Mutating an antibody Fv against a DUF1858 domain-containing protein

The site on this Chloroflexota bacterium protein poses a mixed chemical problem. A loop presents aromatic rings and backbone polar groups, and the helices beside it carry acidic side chains. A binder has to cover the rings while finding partners for the polar groups it buries.

Target sequence: MARRMRITRKTRIEDILDRYPHAVAVLDEFGVYFDPFTYVNLKATVEEAAGYNAVKDHKAFLHALQKAVDNPPPKE

Starting Fv: VH: EVQLQQSGPELVKPGASVKVSCKASGYDLTKYGQYWVKQNHGESLEWIAYINPKIDDLFYNQKFQGKATVTLDKSSSTAFMHLNSLTSEDSAVYYCARFDSSYGFWGQGTLVTVSA VL: QAVVTQESALTTSPGETVTLTCRSSTGAITLDNWVNWVQEKPDHLFSGLIGVTSRRYPGVPARFSGSLTGDKAVLTITGAQTEDEAIYFCALYSDGQWVFGGGTKLTVL

Co-folded model of the target and the binder:
């Protein structure tokens, strides 16, 4: 297995999702989502997305993302 | 469980107005974008509008500018679409929906029938 | 404005793999078109299947997959089932607007 990605405040949301698509559930839990009208969230770093979406606990958000990366779901 | 519950069918005369409601349950409507979509008699779909309370912005398909007005009541978690000056061409099923990176939720549809 | 074209009808059998296509009049479909696939069952029961070109929404069976192939977007149903008989729409974001295809009526015999 390739080494797990280390999630920092500077990590881009799109880079997380490219390798760990299941992390979208964490994004939704913290109110971070994207569509053509909110695509800026996809291009954002973790800290920018937290700011744009008024995430209350940035450390919890970062921790939840790292937890999702460390614990991928079983393949179907 | 998430639901988008729409108001019931409308039978109206030409020239009248109608207001379709869409109540979200299971998620906070004020945090996400909402779409409105028309399904014509031939079953074709047309995007009408997008409202996003986070960016406090509205985007309309140019075809529906002046016909449709979309609003949101944050206190009741309900979105509304008002259609004015109805003609037989407005007879359709209308949907509210959320389709983004996380979910693709659709309301059950509201039949609007414009009959002389 | 873009015109989005889908097969009007396709017929398959249980267990077969079927591919539905989606084309844009303005050119090749890319990730910038945010392809969305929606299933309509009787009576006007709409369910999102795929967003952001290839992301299967939660609860959608694994037999549904979305991709880009050549110039077009593709919905693949691997091992079709009788309950998959439905109308399938693709939607593209193009030039500031969402445009729906005409829908493909899938019959599963």
């Amino acid at each position: 297995m390739a080494r797990r990605m280390r999630i920092t405040r500077k990590t881009r949301i799109e880079d997380i999702l490219d390798r760990y698509p299941h992390a979208v559930a964490v994004l939704d839990e913290f109110g971070v989502y994207f569509d053509p009208f909110t695509y800026v969230n996809l291009k954002a770093t973790v800290e920018e997305a937290a700011g744009y979406n008024a995430v209350k606990d940035h450390k919890a958000f970062l921790h939840a993302l790292q937890k999702a990366v460390d614990n991928p779901p079983p393949k179907e | 469980e998430v639901q988008l519950q729409q108001s019931g069918p409308e039978l109206v005369k030409p020239g009248a107005s109608v207001k379709v409601s869409c109540k979200a349950s299971g998620y906070d409507l004020t945090k996400y974008g909402q779409y409105w979509v028309k399904q014509n008699h031939g079953e074709s779909l047309e995007w009408i509008a997008y409202i996003n309370p986070k960016i406090d912005d509205l985007f309309y398909n140019q075809k529906f500018q002046g016909k449709a007005t979309v609003t949101l009541d944050k206190s009741s978690s309900t979105a509304f679409m008002h259609l004015n000056s109805l003609t037989s061409e407005d007879s359709a099923v209308y949907y509210c929906a959320r389709f983004d990176s996380s979910y693709g939720f659709w309301g059950q549809g509201t039949l609007v029938t414009v009959s002389a | 404005q873009a015109v989005v074209t889908q097969e009007s009808a396709l017929t398959t059998s249980p267990g077969e793999t079927v591919t539905l296509t989606c084309r844009s009049s303005t050119g090749a479909i890319t990730l910038d078109n945010w392809v969305n696939w929606v299933q309509e069952k009787p009576d006007h029961l709409f369910s999102g299947l795929i967003g952001v070109t290839s992301r299967r929404y939660p609860g959608v069976p694994a037999r549904f997959s979305g991709s880009l192939t050549g110039d077009k977007a593709v919905l693949t149903i691997t091992g079709a089932q009788t309950e998959d008989e439905a109308i399938y729409f693709c939607a593209l974001y193009s030039d500031g607007q969402w445009v729906f295809g005409g829908g493909t009526k899938l019959t599963v015999l």

Residues are numbered sequentially along each chain. Binder residues are marked heavy or light, and all others belong to the target. Every structure and outcome here is computed, and none has been checked by experiment.

At the start, heavy G33 and heavy S101 hydrogen-bond to Y33 and F34, aromatic residues from both chains surround P36 and F37, and heavy R98 forms a salt bridge with D28.

Step 1. After heavy I55T, predicted binding improves greatly. In CDR-H2, isoleucine grazes F37, whereas the smaller, polar threonine grazes Y39. Heavy Y32 gains a further hydrogen bond to D28 and packs against D28 and G31, while heavy N52 loses its bond to Y33 and heavy S102 lets go of D28. The benefit may come from this resettling, since threonine itself touches so little. The mutation is kept.

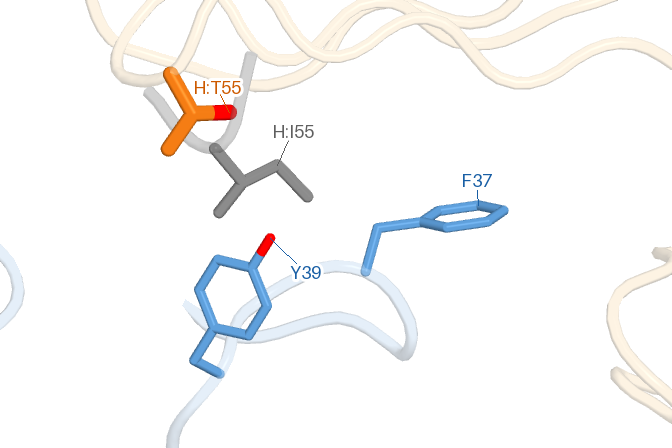
Heavy I55T near target F37 and Y39, with the old side chain gray, the new one orange and target residues blue. Only one of the repeated predictions is pictured each time, with dashes for its possible hydrogen bonds; the discussion ignores those that don't recur across predictions.

Step 2. Carrying heavy G33I, the binder is predicted to bind far more weakly than the best design so far. The CDR-H1 glycine hydrogen-bonds to Y33 through its backbone, and with isoleucine no reliable pose emerges. A branched side chain probably prevents so close an approach. Glycine stays.

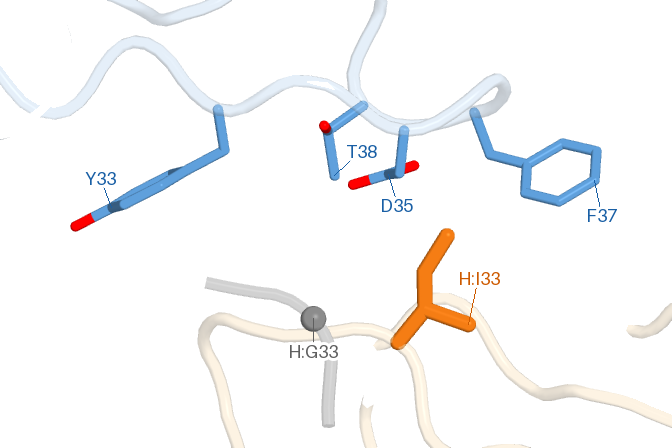
Heavy G33I with target Y33, D35, F37 and T38.

Step 3. Heavy P53I + heavy S101W severely impairs modelled binding. The CDR-H2 proline only brushes Y33, but the CDR-H3 serine hydrogen-bonds to the F34 backbone and lies against F34 and L42. The variant cannot be placed with confidence. Tryptophan may be too bulky, though losing proline could also reshape CDR-H2. Neither mutation is kept.

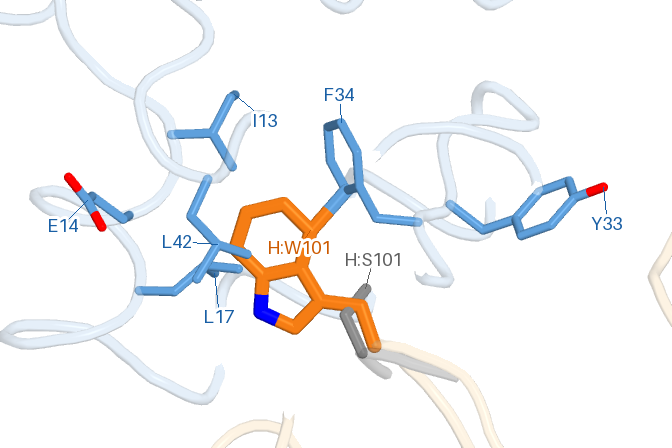
Heavy S101W with target I13, E14, L17, Y33, F34 and L42.

Step 4. The heavy Y50V + heavy F59E variant is expected to bind much less strongly than the best design so far. Heavy Y50 hydrogen-bonds to Y33 and D35 and packs against D35 and F37, and heavy F59 also meets F37. The variant has no dependable pose. Valine cannot make those bonds, and glutamate brings charge beside a nonpolar ring, so either could be responsible. Both are dropped.

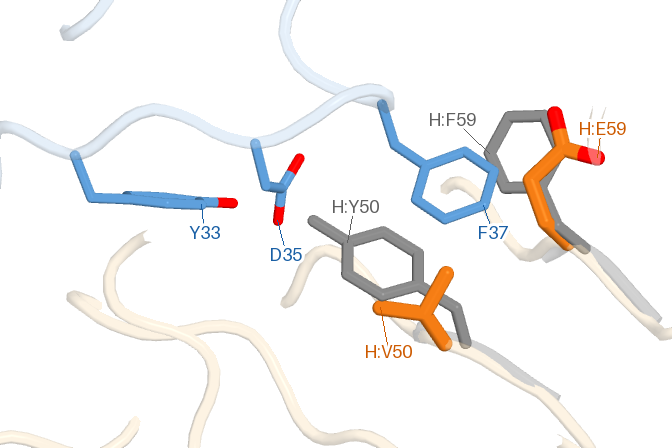
Heavy Y50V + heavy F59E laid onto the earlier design's pose, with target Y33, D35 and F37.

Step 5. When heavy F59I is applied, binding is predicted to weaken. Isoleucine rests against F37 as phenylalanine does, so the contacts do not explain the loss. Phenylalanine is retained.

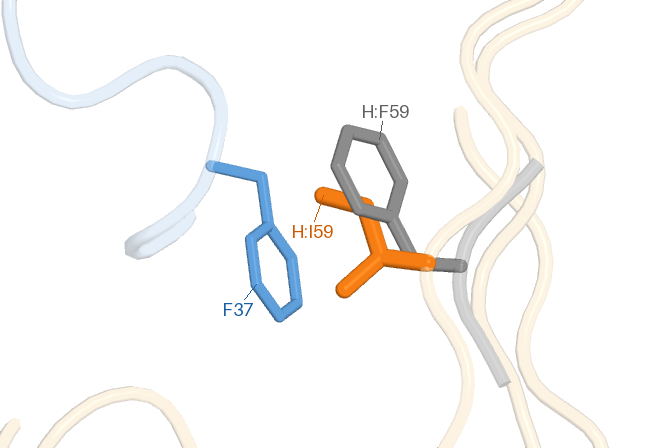
Heavy F59I beside target F37.

Step 6. After heavy D100S + light Y93F, predicted binding falls sharply. In CDR-H3, aspartate packs against Y33, whereas serine merely skims F34. In CDR-L3, phenylalanine keeps the tyrosine's contacts with P36 and F37. The pose shifts, and heavy Y32 loses its packing against D28 and G31 and its bond to the D28 backbone. New contacts with D28, L42 and V24 evidently do not compensate. The two effects cannot be separated, and the pair is discarded.

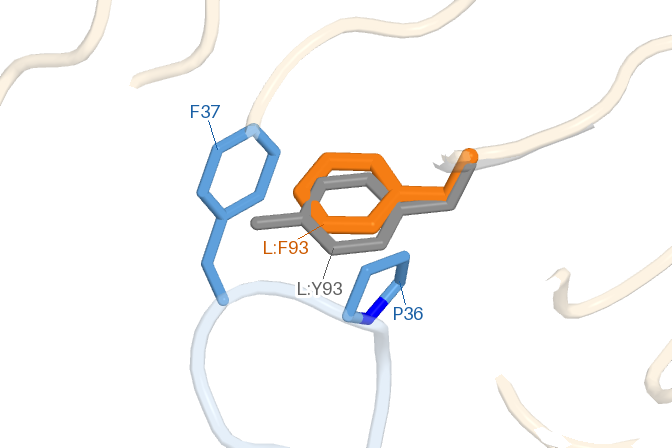
Light Y93F with target P36 and F37, the old binder laid onto the new pose.

Step 7. With heavy F59N, the computed interaction is weaker than that of the best design so far. Asparagine still reaches F37. Like isoleucine, it keeps the contact yet fares worse, for reasons the contacts do not reveal. It is not kept.

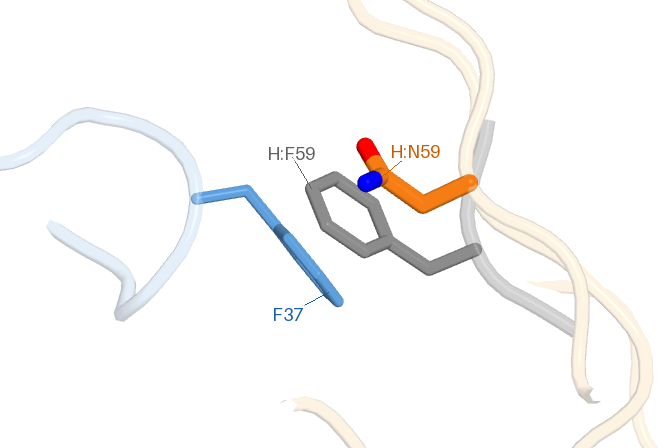
Heavy F59N beside target F37.

Step 8. Heavy D100Y greatly impairs modelled binding. The aspartate lies against Y33, and with tyrosine no credible pose is found. A ring may not fit here, and since the serine variant also fares badly, the carboxylate may help shape CDR-H3. Aspartate stays.

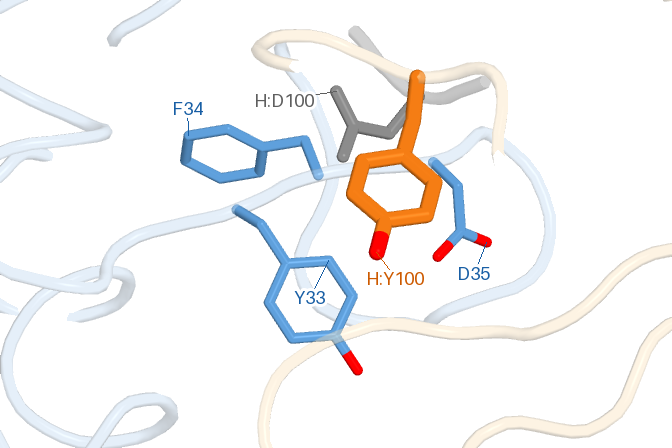
Heavy D100Y with target Y33, F34 and D35.

Step 9. The light S54K variant is predicted to bind more strongly than the best design so far. The CDR-L2 serine has no consistent contact with the target, while the longer lysine just reaches D18. Attraction between their opposite charges is a plausible cause, although the contact is light. The mutation is carried forward.

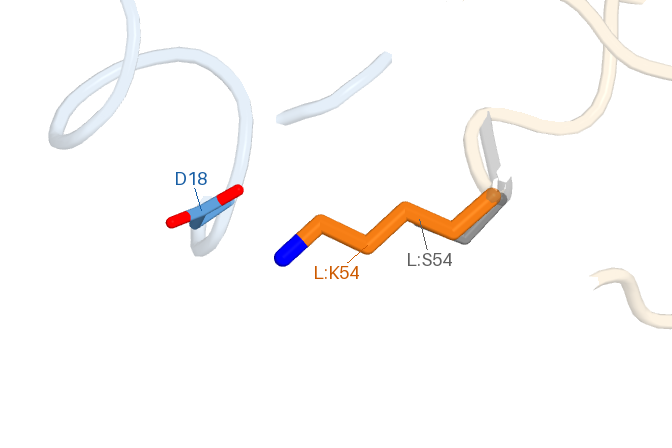
Light S54K near target D18.

Step 10. When heavy Y32F + light L31R is applied, binding is expected to strengthen. Phenylalanine gives up the tyrosine's hydrogen bonds to D28 but still packs against D28, G31 and Y33. In CDR-L1, leucine makes no lasting contact, whereas arginine forms a salt bridge with E14, despite lying near the positive K43. The new ion pair may help, but neither mutation is tested alone. Both are kept.

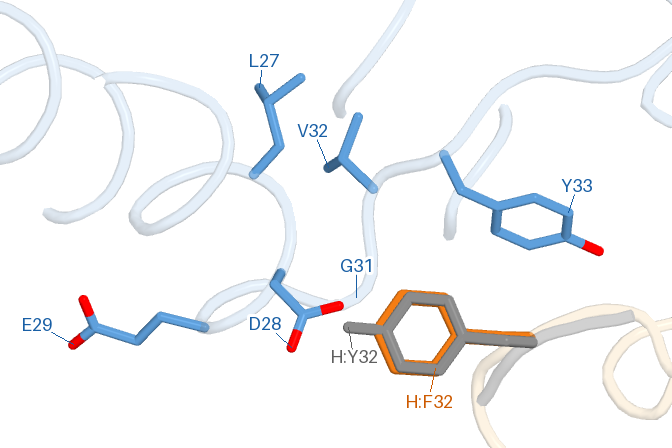
Heavy Y32F with target L27, D28, E29, G31, V32 and Y33.

Step 11. After heavy Y35F, predicted binding is much reduced. Both rings pack against F37, and heavy N52 even regains its hydrogen bond to Y33, so the contacts do not account for the drop. The missing hydroxyl might support the binder's own structure. Tyrosine stays.

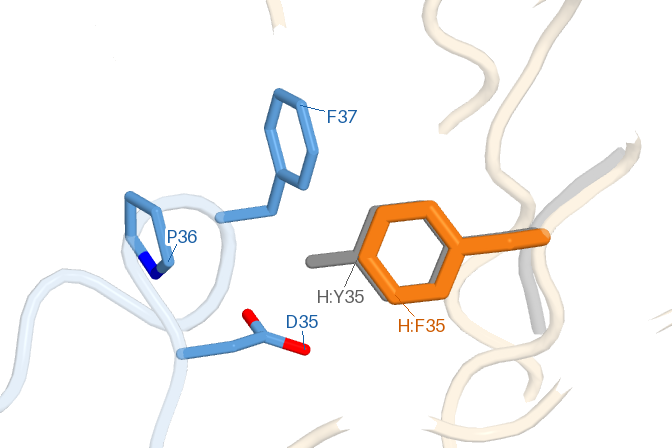
Heavy Y35F with target D35, P36 and F37.

Step 12. Carrying heavy S101Y, the binder forms a far weaker modelled interaction than the best design so far. Tyrosine keeps the backbone-to-backbone bond with F34 and packs against F34 and L17, but loses serine's other bond to F34 and its contact with L42. The light chain loosens too: light W34 leaves N41, light R55 leaves L42, and light K54 loses the salt bridge it has by now formed with D18. The ring probably wedges the surfaces apart. Serine is retained.

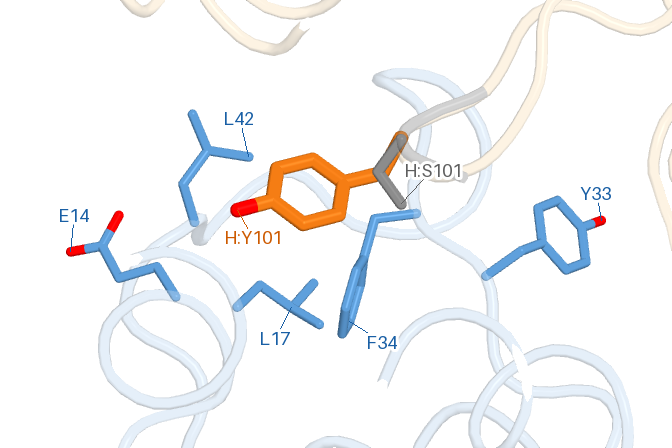
Heavy S101Y with target E14, L17, Y33, F34 and L42.

Step 13. Heavy K54R + heavy S101N sharply impairs computed binding. Arginine preserves the lysine's hydrogen bonds to G31 and N53 and adds packing against Y33. Asparagine keeps both bonds to F34 but touches Y33 in place of L42. Heavy K31 also parts from G31, and light R55 from L42. Crowding at heavy position 101 would fit the tyrosine result, though arginine may contribute. Both are dropped.

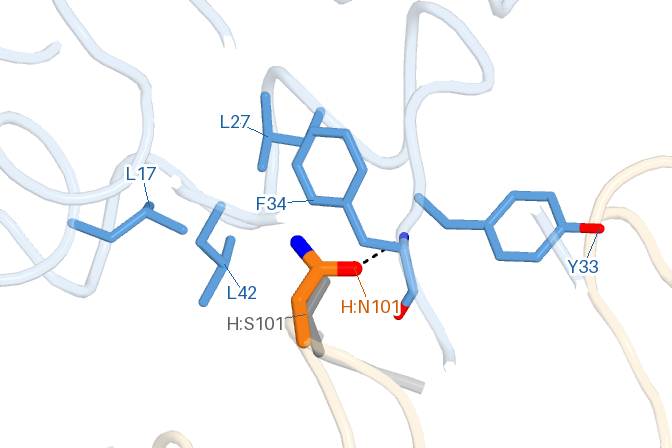
Heavy S101N with target L17, L27, Y33, F34 and L42.

Step 14. The heavy F59V variant is predicted to bind about as strongly as the best design so far. Valine still packs against F37, so a ring appears dispensable here. The contacts do not show why it fares better than isoleucine or asparagine, which were tried on an earlier design. With no clear gain, phenylalanine stays.

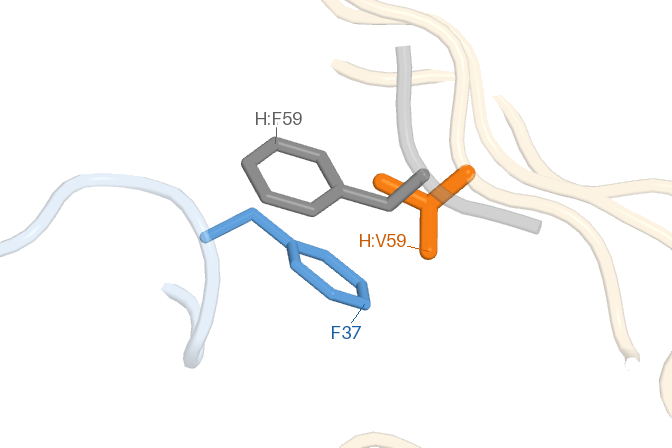
Heavy F59V beside target F37.

Step 15. When heavy S101R is applied, binding is expected to weaken greatly. Serine fits against F34 and L42 and bonds to the F34 backbone, while arginine yields no trustworthy pose. As with the other larger replacements, lack of room is the likely cause. The mutation is discarded.

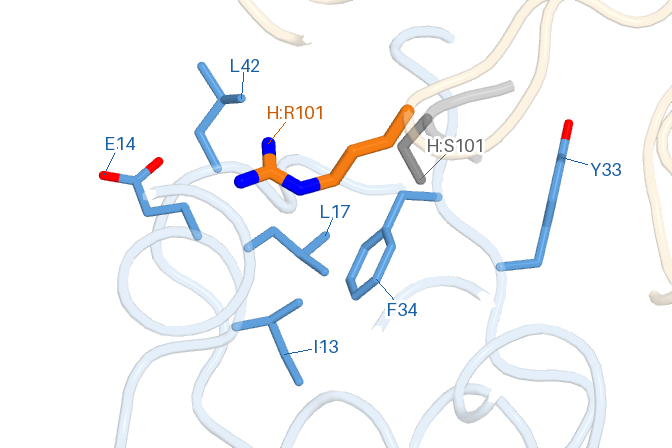
Heavy S101R with target I13, E14, L17, Y33, F34 and L42.

The best design overall comes from step 10 and carries heavy Y32F + heavy I55T + light L31R + light S54K. Its interface is modelled with confidence, and its predicted binding is far better than that of the starting Fv.

Final Fv: VH: EVQLQQSGPELVKPGASVKVSCKASGYDLTKFGQYWVKQNHGESLEWIAYINPKTDDLFYNQKFQGKATVTLDKSSSTAFMHLNSLTSEDSAVYYCARFDSSYGFWGQGTLVTVSA VL: QAVVTQESALTTSPGETVTLTCRSSTGAITRDNWVNWVQEKPDHLFSGLIGVTKRRYPGVPARFSGSLTGDKAVLTITGAQTEDEAIYFCALYSDGQWVFGGGTKLTVL

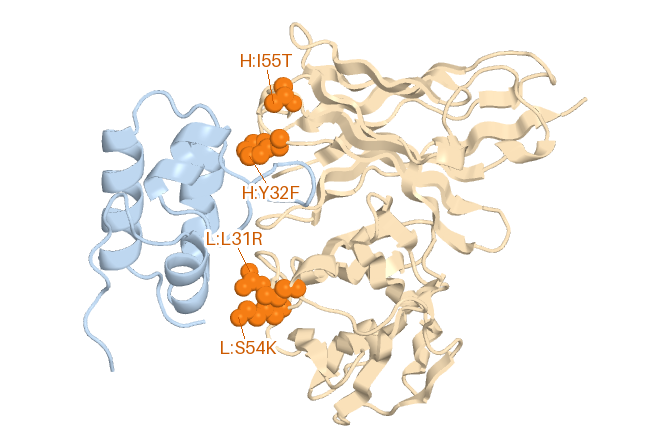
The final complex, with the target pale blue, the binder pale orange and side chains that differ from the start as orange spheres.

The predictions favor a close fit to the target loop from Y33 to F37. That means small residues where backbone hydrogen bonds form, glycine at heavy 33 and serine at heavy 101, together with aspartate at heavy 100. Around P36 and F37 they favor a cluster of rings: heavy Y35, heavy Y50, light W34, light Y93 and light W98. Heavy 59 accepts phenylalanine or valine, and heavy 55 does better with threonine than isoleucine.

Toward the helices, the favored design keeps a ring at heavy 32 and meets acids with bases. Heavy R98 pairs with D28, light K54 and light R55 with D18, and light R31 with E14, although that arginine is tested only alongside heavy Y32F. The changes to avoid are added bulk at heavy 33, 100 or 101, loss of the heavy Y35 hydroxyl, isoleucine or asparagine at heavy 59, and replacing heavy Y50 and heavy F59 together with valine and glutamate.